# Side-chain swaps in a nanobody designed against an archaeal radical SAM protein

The target is a radical SAM protein from a Thermoprotei archaeon, possibly a single domain of it. The site is a largely helical surface where glutamates surround hydrophobic side chains, next to a loop.

Target sequence: MKGVVGVSHVSLSSIVEMPALVEEISQIQELDEKRWMGYQTGIETGSPRFIRKLMPFKPYPFKPEEWPEVVEEAFSISTENNWIPVAMLIVNLLGENEDDVVRTTKLVERLKDYKSLVIPFLYGP

Starting nanobody sequence: EVQLVESGGGLVQPGGSLRLSCAASGSIKYYFRQAWYRQAPGKGRELVAGIRGRHRTDYADSVKGRFTISRDNAKNTLYLQMNSLRPEDTAVYYCAFGRRFPYDEDDFAYWGQGTLVTVSS

Structure prediction before any mutation:
């Protein structure tokens, strides 16, 4: 983990909105495969239905039904520029149905292709 | 600010194939939405095929299994492979790109001039 530079929080939508800025910051910070910039972010859920219901502005300016694609695009832009997402998932949310869980699982499987840390946060009593 | 130029249209017999190309004047890898639309005479413009993000592709029901959208980011080019062409595929085909901060308030802001595909025996 030597050479990791951290930032506080960046939204995944912002990464997709401003990929040239991500690239420029990577160049200014002289990032490479041995010197990464970690950032905290939230996925929360991979379900467009659940996004639309509980946090419809989370994907703005992208549409809720595009959220899984926004997440994966952000991960791709990040890792191409030596940024590492440290991304939170919330599991066991009230009102989550079986399809919501399946969609989140499928998204997480796709995210394994990118250098990242996906942290499930168990919502519980 | 990207300029898009379609090519590859022409006259083809039913059952034939064509490959459309959409050359961009700049990098395409940062456009979240990329698509092909078509407009037949006297009809509205309709989505044919689209890419959103890294991997999501969508096809109109009428072209599923016959058409394939793809892209080459290194060449800044979007493609549409059209197989098993039918007379009802006759239209002007347009490529369209969308989404970037701060200019796009629509799904697609940049359009090519179109390339004519005629499927006739």
């Amino acid at each position: 983990m030597k050479g990791v530079v951290g930032v506080s929080h960046v939204s995944l939508s912002s990464i997709v909105e401003m990929p040239a800025l991500v690239e420029e910051i990577s160049q200014i910070q002289e990032l490479d495969e041995k010197r990464w910039m970690g950032y905290q972010t939230g996925i929360e859920t991979g379900s467009p239905r659940f996004i639309r219901k509980l946090m419809p502005f989370k994907p703005y300016p992208f549409k809720p039904e595009e959220w899984p694609e926004v997440v994966e695009e952000a991960f791709s832009i990040s890792t191409e520029n030596n940024w590492i997402p440290v991304a939170m998932l919330i599991v066991n949310l009230l009102g989550e149905n079986e399809d919501d869980v399946v969609r989140t699982t499928k998204l997480v499987e796709r995210l394994k292709d990118y250098k990242s840390l996906v942290i499930p946060f168990l919502y519980g009593p | 600010e990207v300029q898009l130029v379609e090519s590859g249209g022409g006259l083809v017999q039913p059952g034939g194939s064509l490959r459309l190309s959409c050359a961009a004047s700049g990098s395409i890898k940062y456009y979240f939405r990329q698509a092909w639309y078509r407009q037949a005479p006297g009809k509205g413009r309709e989505l044919v095929a689209g890419i959103r993000g890294r991997h999501r592709t969508d096809y109109a029901d009428s072209v599923k299994g016959r058409f394939t959208i793809s892209r080459d980011n290194a060449k800044n080019t979007l493609y549409l492979q059209m197989n098993s062409l039918r007379p009802e595929d006759t239209a002007v085909y347009y490529c369209a790109f969308g989404r970037r901060f701060p200019y796009d308030e629509d799904d697609f802001a940049y359009w090519g001039q179109g390339t004519l595909v005629t499927v006739s025996s």

All structures and outcomes here come from computational prediction, not from measurement. Residues are numbered sequentially along each chain, not by an antibody scheme. Each trial modifies the best design so far and is compared with it, and swaps carry forward only where stated.

Trial 1. G53Y/F101R changes a CDR2 glycine that grazes target E73 and a CDR3 phenylalanine with no steady contact. The pair is expected to hurt. The variant cannot be placed reliably on the target, so contacts do not show which swap is responsible.

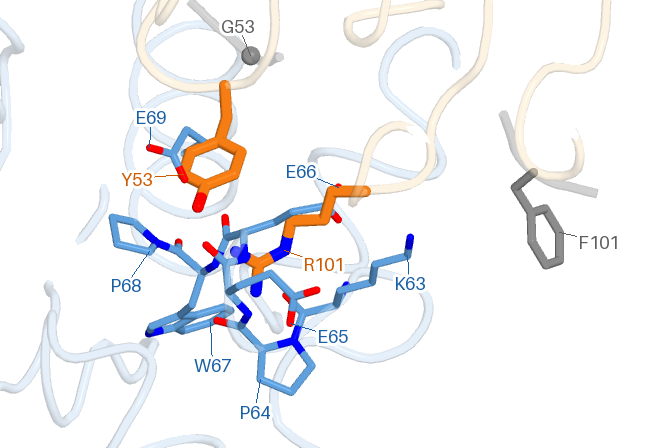
G53Y/F101R overlaid on the earlier pose near target K63, E66 and E69, with old side chains gray, new ones orange and target residues blue. In every panel, a dashed line is a polar contact in that particular model; the discussion ignores those that don't recur across predictions.

Trial 2. R56N replaces a CDR2 arginine that lies against target E69, forms a salt bridge with it and hydrogen-bonds to the E65 backbone. The variant is predicted to bind worse. Its pose is uncertain, but a short, neutral asparagine cannot supply the salt bridge, which may help anchor this arrangement.

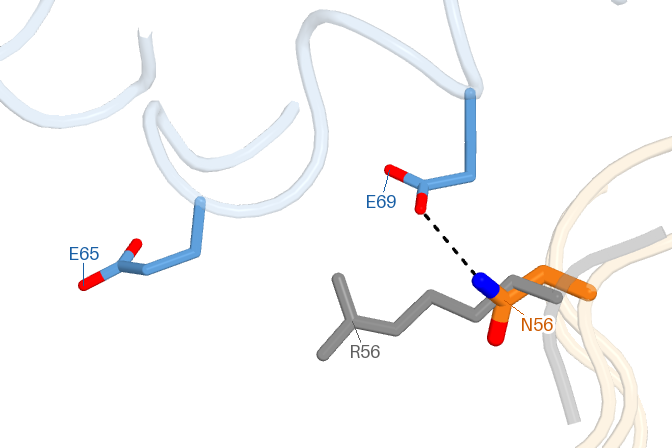
R56N beside target E65 and E69.

Trial 3. Y30R/R56G alters the same arginine and a CDR1 tyrosine that rests on target P19 and hydrogen-bonds to E23. This design scores below the start. No dependable pose emerges, and losing either contacting side chain could account for the decline.

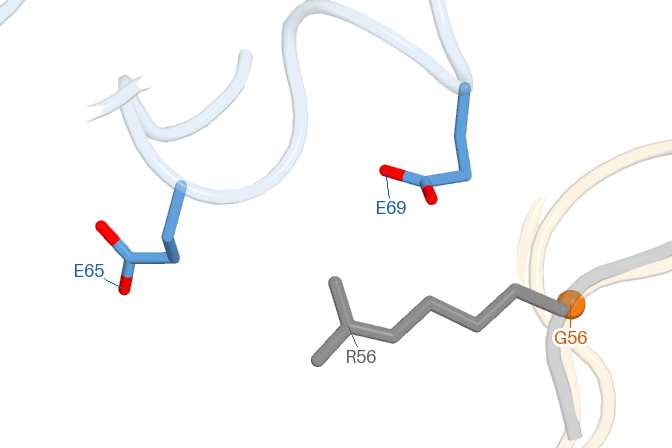
R56G overlaid on the earlier pose, with target E65 and E69.

Trial 4. R54K acts in CDR2, where the arginine contacts target E72 and S76, hydrogen-bonds to S76 and makes a backbone hydrogen bond to E73. The swap is expected to help and is carried forward. Lysine keeps the E72 and S76 contacts and forms a salt bridge with E73, suggesting that its shorter chain positions the positive charge better.

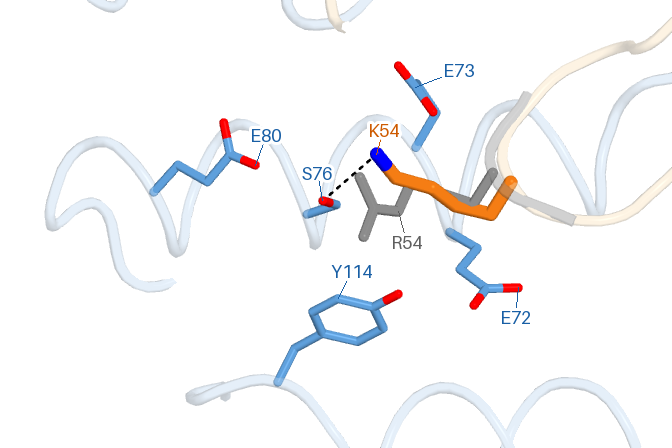
R54K among target E72, E73, S76 and E80.

Trial 5. F32V changes the CDR1 ring that nestles among target V16, F62, E66, E69, V70 and E73. The result is expected to be a much weaker binder. It has no reliable pose, and valine is probably too small to span this patch.

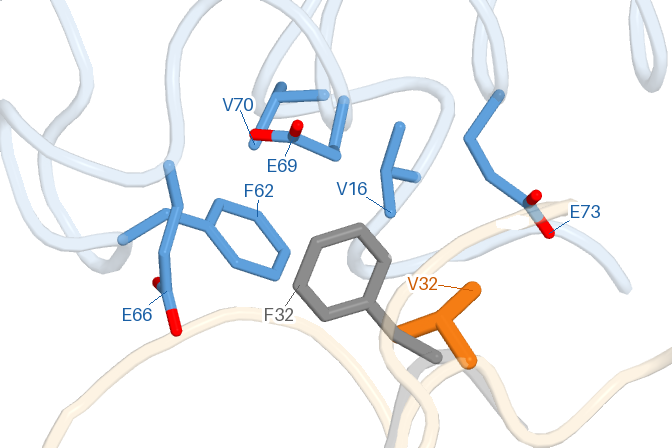
F32V superimposed on the earlier pose near target V16, F62 and V70.

Trial 6. F32L/R99F replaces that ring along with a CDR3 arginine that brushes target V16, P19 and F62. The variant scores far below the best design so far, and its placement is unresolved. Loss of the ring at binder position 32 would fit trial 5, although R99F may contribute.

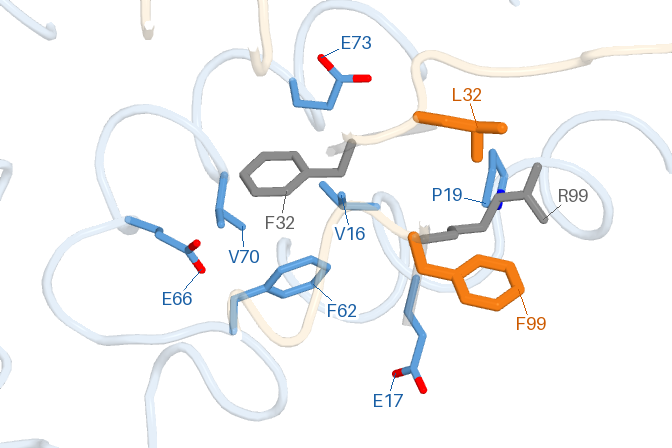
F32L/R99F overlaid on the earlier pose, with target V16, P19, F62 and V70.

Trial 7. R100H/F101W changes two CDR3 residues with only glancing contacts, the arginine to target E17 and M18 and the phenylalanine to target P61. Together they are expected to hurt greatly. There is no trustworthy pose, and such light contacts do not explain so large a loss.

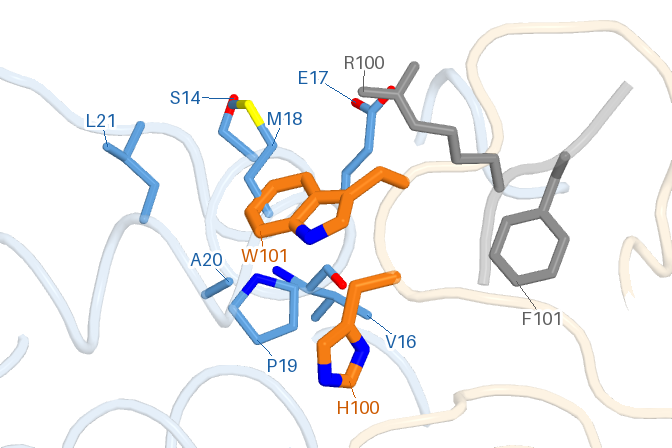
R100H/F101W superimposed on the earlier pose near target V16, E17, M18 and P19.

Trial 8. P102T replaces a CDR3 proline that has no consistent contact with the target. The variant is predicted to bind far better, and the swap is kept alongside R54K. Threonine settles against target E66 and the pose shifts, taking binder F32 away from target F62, E66 and E69. Binder K29 and R33 gain salt bridges to target E23 and E69, respectively, while binder R56 comes close to the like-charged target R110. Removing proline's backbone constraint may let CDR3 adopt a better-fitting shape.

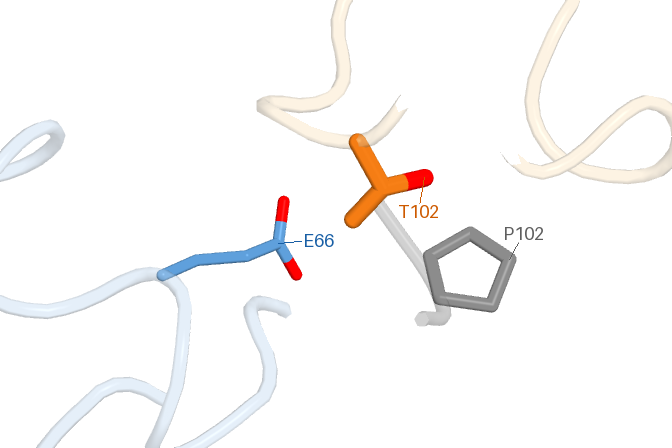
P102T beside target E66, with the old binder overlaid on the new pose.

Trial 9. R52I/R56N removes two CDR2 arginines: R52 skims target E69, and R56 now pairs with target E72 near R110. The combination scores below the best design so far. I52 lies against target E69, which N56 hardly reaches. Binder K54 gains a salt bridge to target E73, but binder Y30 loses its packing against E23 and binder R33 its bridge to E69. These losses may outweigh any relief of charge repulsion.

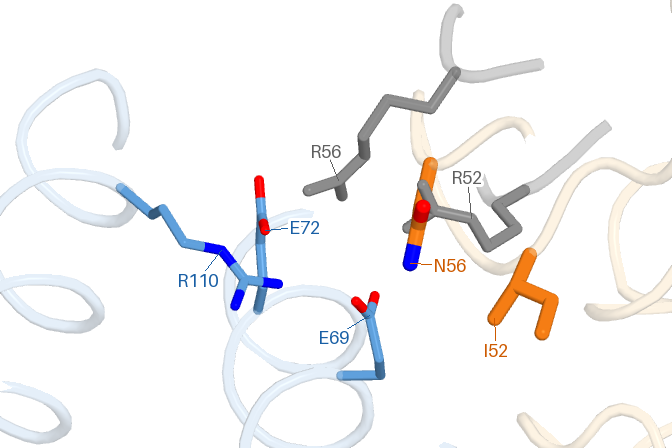
R52I/R56N with target E69, E72 and R110.

Trial 10. R33T/R56N replaces the CDR1 arginine paired with target E69 and, again, the CDR2 arginine paired with target E72. This variant is expected to be a stronger binder, and both swaps carry forward. T33 makes no steady contact, while N56 hydrogen-bonds to target E69. Binder K54 gains packing against target E72 and a bridge to E73, and binder H55 hydrogen-bonds to E72. Since R56N fares poorly in trials 2 and 9, context seems to matter: removing R33 may free target E69 for the asparagine, but neither swap can be credited alone.

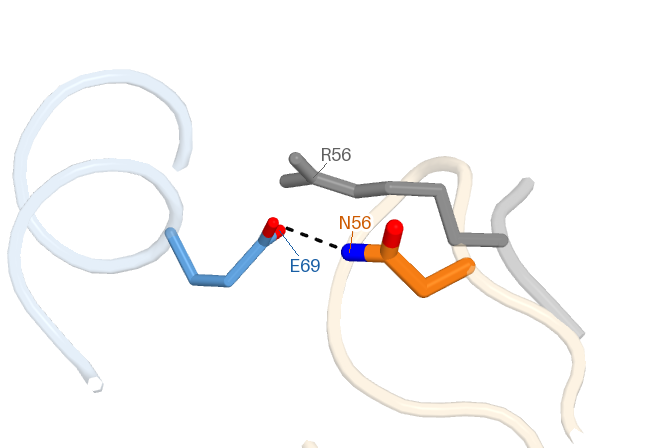
R56N beside target E69, with the old binder superimposed on the new pose.

Trial 11. F32H alters the CDR1 ring, which now sits against target V16 and E73. Predicted binding is worse. Histidine keeps both contacts, while binder K29 trades its salt bridge with target E23 for one with E80. The more polar ring is probably a poorer partner for the target's valine.

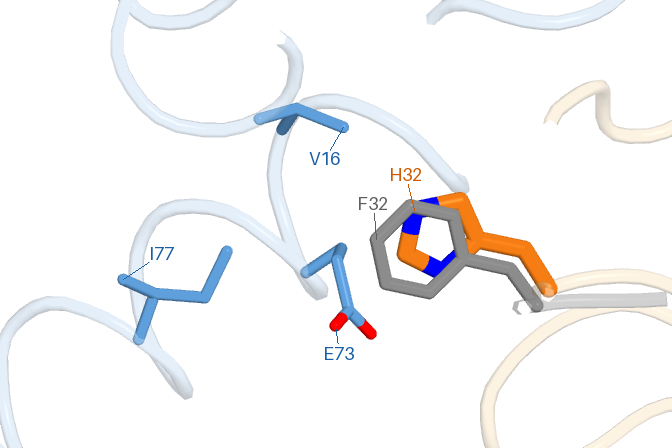
F32H near target V16, E73 and I77.

Trial 12. R52I/T57I changes the CDR2 arginine that grazes target E69 and a nearby threonine with no stable contact. The design scores about the same and is not adopted. I52 leans on target E69, and I57 finds no steady partner. Binder R99 gains a hydrogen bond to the target E17 backbone, perhaps offsetting the lost contacts of binder H55 with target R110 and binder D104 with target K63.

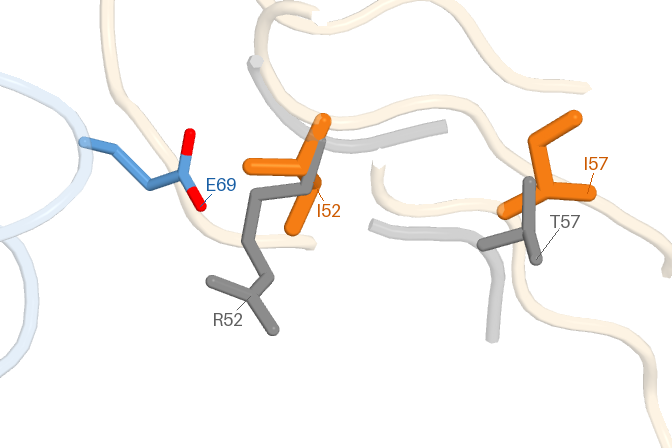
R52I/T57I with target E69.

Trial 13. R52N/G53R replaces the same lightly engaged arginine and the adjacent glycine, which now lacks a steady contact. The pair is expected to hurt substantially. N52 is disengaged, while R53 forms salt bridges with target E73 and E80. Binder K54 gains a bridge to target E72 but loses its bond to S76, binder H55 leaves target E72 and R110, and binder R100 approaches the positive target K63. The new bridges apparently do not repay this disturbance.

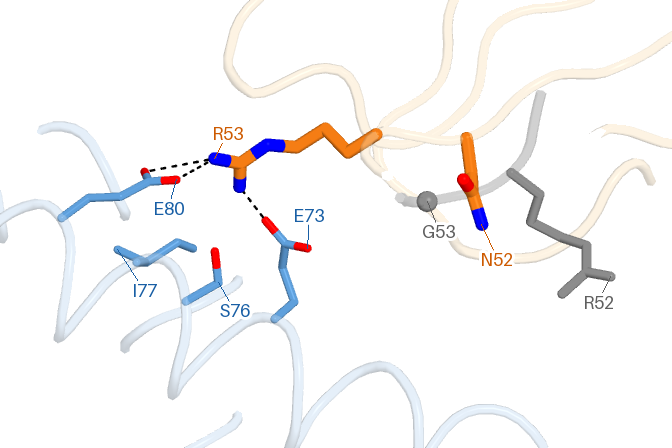
R52N/G53R near target E73, S76 and E80, with the old binder overlaid on the new pose.

Trial 14. F32L/R100K changes the ring on target V16 and E73, plus a CDR3 arginine that now hydrogen-bonds to the target P61 backbone, lies on F62 and forms a salt bridge with E66. The variant is predicted to bind much worse. Leucine keeps the ring's partners and adds target F62. Lysine retains target P61 and F62 but loses E66, and binder D104 loses its bridge to target K63. The missing salt bridges are a plausible cause, though the swaps are not separated.

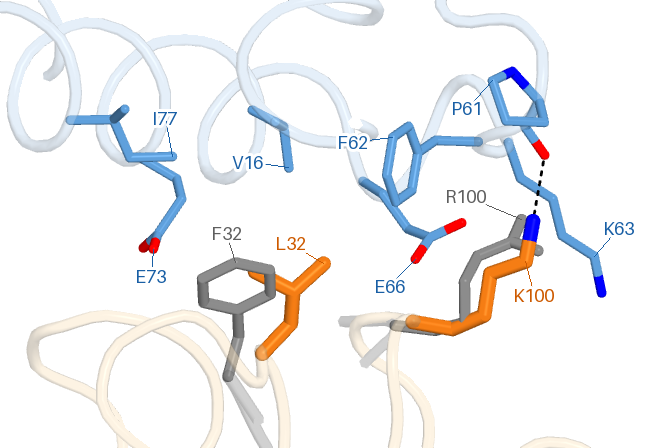
F32L/R100K among target V16, P61, F62, E66 and E73.

Trial 15. N56Y replaces the CDR2 asparagine that hydrogen-bonds to target E69. Predicted binding is essentially unchanged, so asparagine stays. Tyrosine rests against E69 instead, while binder K29 gains a bridge to target E80 and binder H55 gains packing against E72. These contacts may compensate for the hydrogen bond.

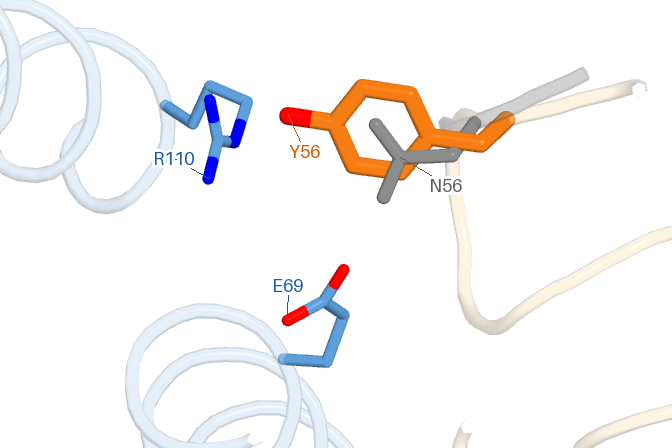
N56Y with target E69 and R110.

Trial 16. F101Y adds a hydroxyl to the CDR3 ring that now lies among target V16, F62, E66, E69, V70 and E73, with a backbone hydrogen bond to E66. It scores far below the best design so far. Tyrosine loses target V16 and E73, and binder R100 loses its bonds to target P61 and E66. Binder K29 gains a bridge to target E80, and binder R99 bonds to the target backbone at V16 and E17. The hydroxyl probably fits poorly in this snug patch and displaces the loop.

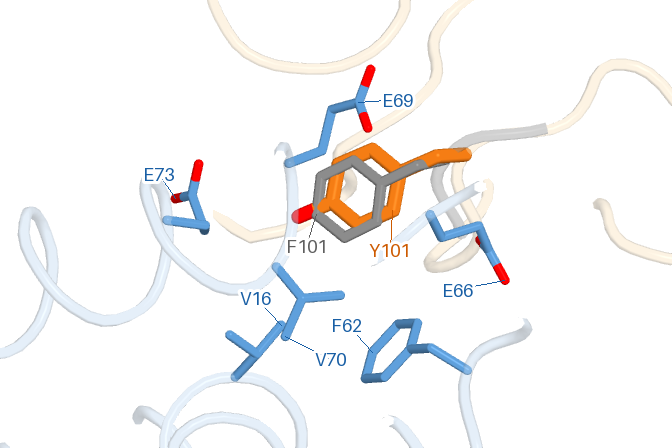
F101Y among target V16, F62, E66, V70 and E73.

Trial 17. R100L replaces the CDR3 arginine that engages target P61, F62 and E66. The result is expected to be a far weaker binder. Leucine preserves only the packing against F62, suggesting, in line with trial 14, that arginine's polar contacts matter.

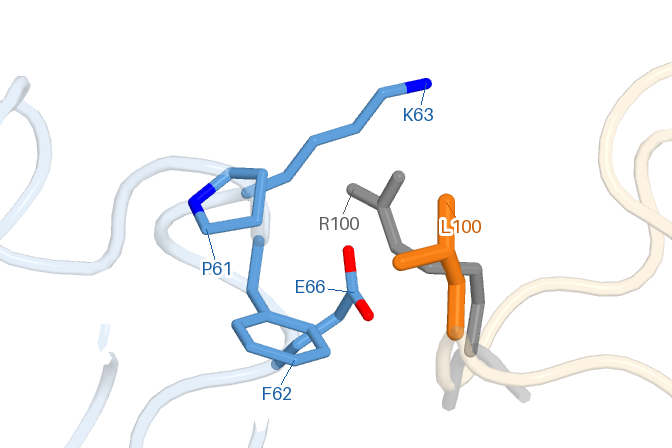
R100L near target P61, F62, K63 and E66.

The best design overall comes from trial 10 and carries R33T/R54K/R56N/P102T. It is predicted to bind far better than the start, with a confidently modelled interface.

Final sequence: EVQLVESGGGLVQPGGSLRLSCAASGSIKYYFTQAWYRQAPGKGRELVAGIRGKHNTDYADSVKGRFTISRDNAKNTLYLQMNSLRPEDTAVYYCAFGRRFTYDEDDFAYWGQGTLVTVSS

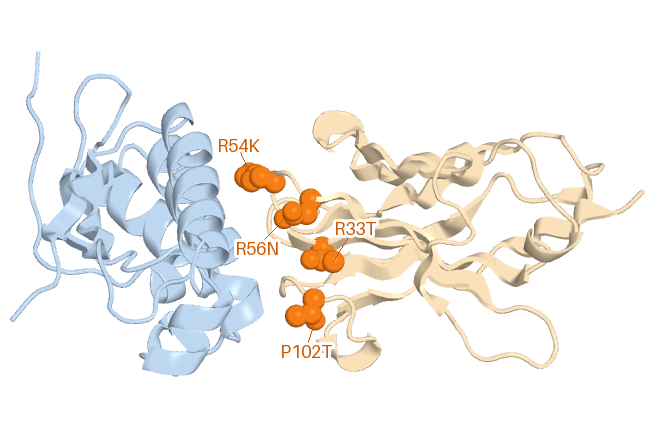
The final complex, with the target pale blue, the binder pale orange and side chains that differ from the start as orange spheres.

The predictions favor an interface centered on CDR3. Binder F101 covers the patch around target V16, F62 and V70 that binder F32 occupies at the start. Beside it, the preferred residues are arginine at 100, reaching both target E66 and the P61 backbone, and threonine rather than proline at 102. Binder D104 pairs with target K63.

In CDR1, phenylalanine remains favored at 32, against target V16 and E73, while binder Y30 covers target P19 and I77 and joins binder K29 in engaging target E23. In CDR2, lysine at 54 suits target E73 and S76, binder H55 bonds to target E72, and position 56 accepts either asparagine or tyrosine against target E69.

The predictions disfavor a smaller or more polar side chain at binder position 32, a hydroxyl on the ring at 101, and loss of arginine at 100. Both variants with a bulky residue at 53 also fare worse, though each carries a second swap. Acidic as the site is, positive charge appears useful only where it reaches a glutamate without displacing neighboring contacts.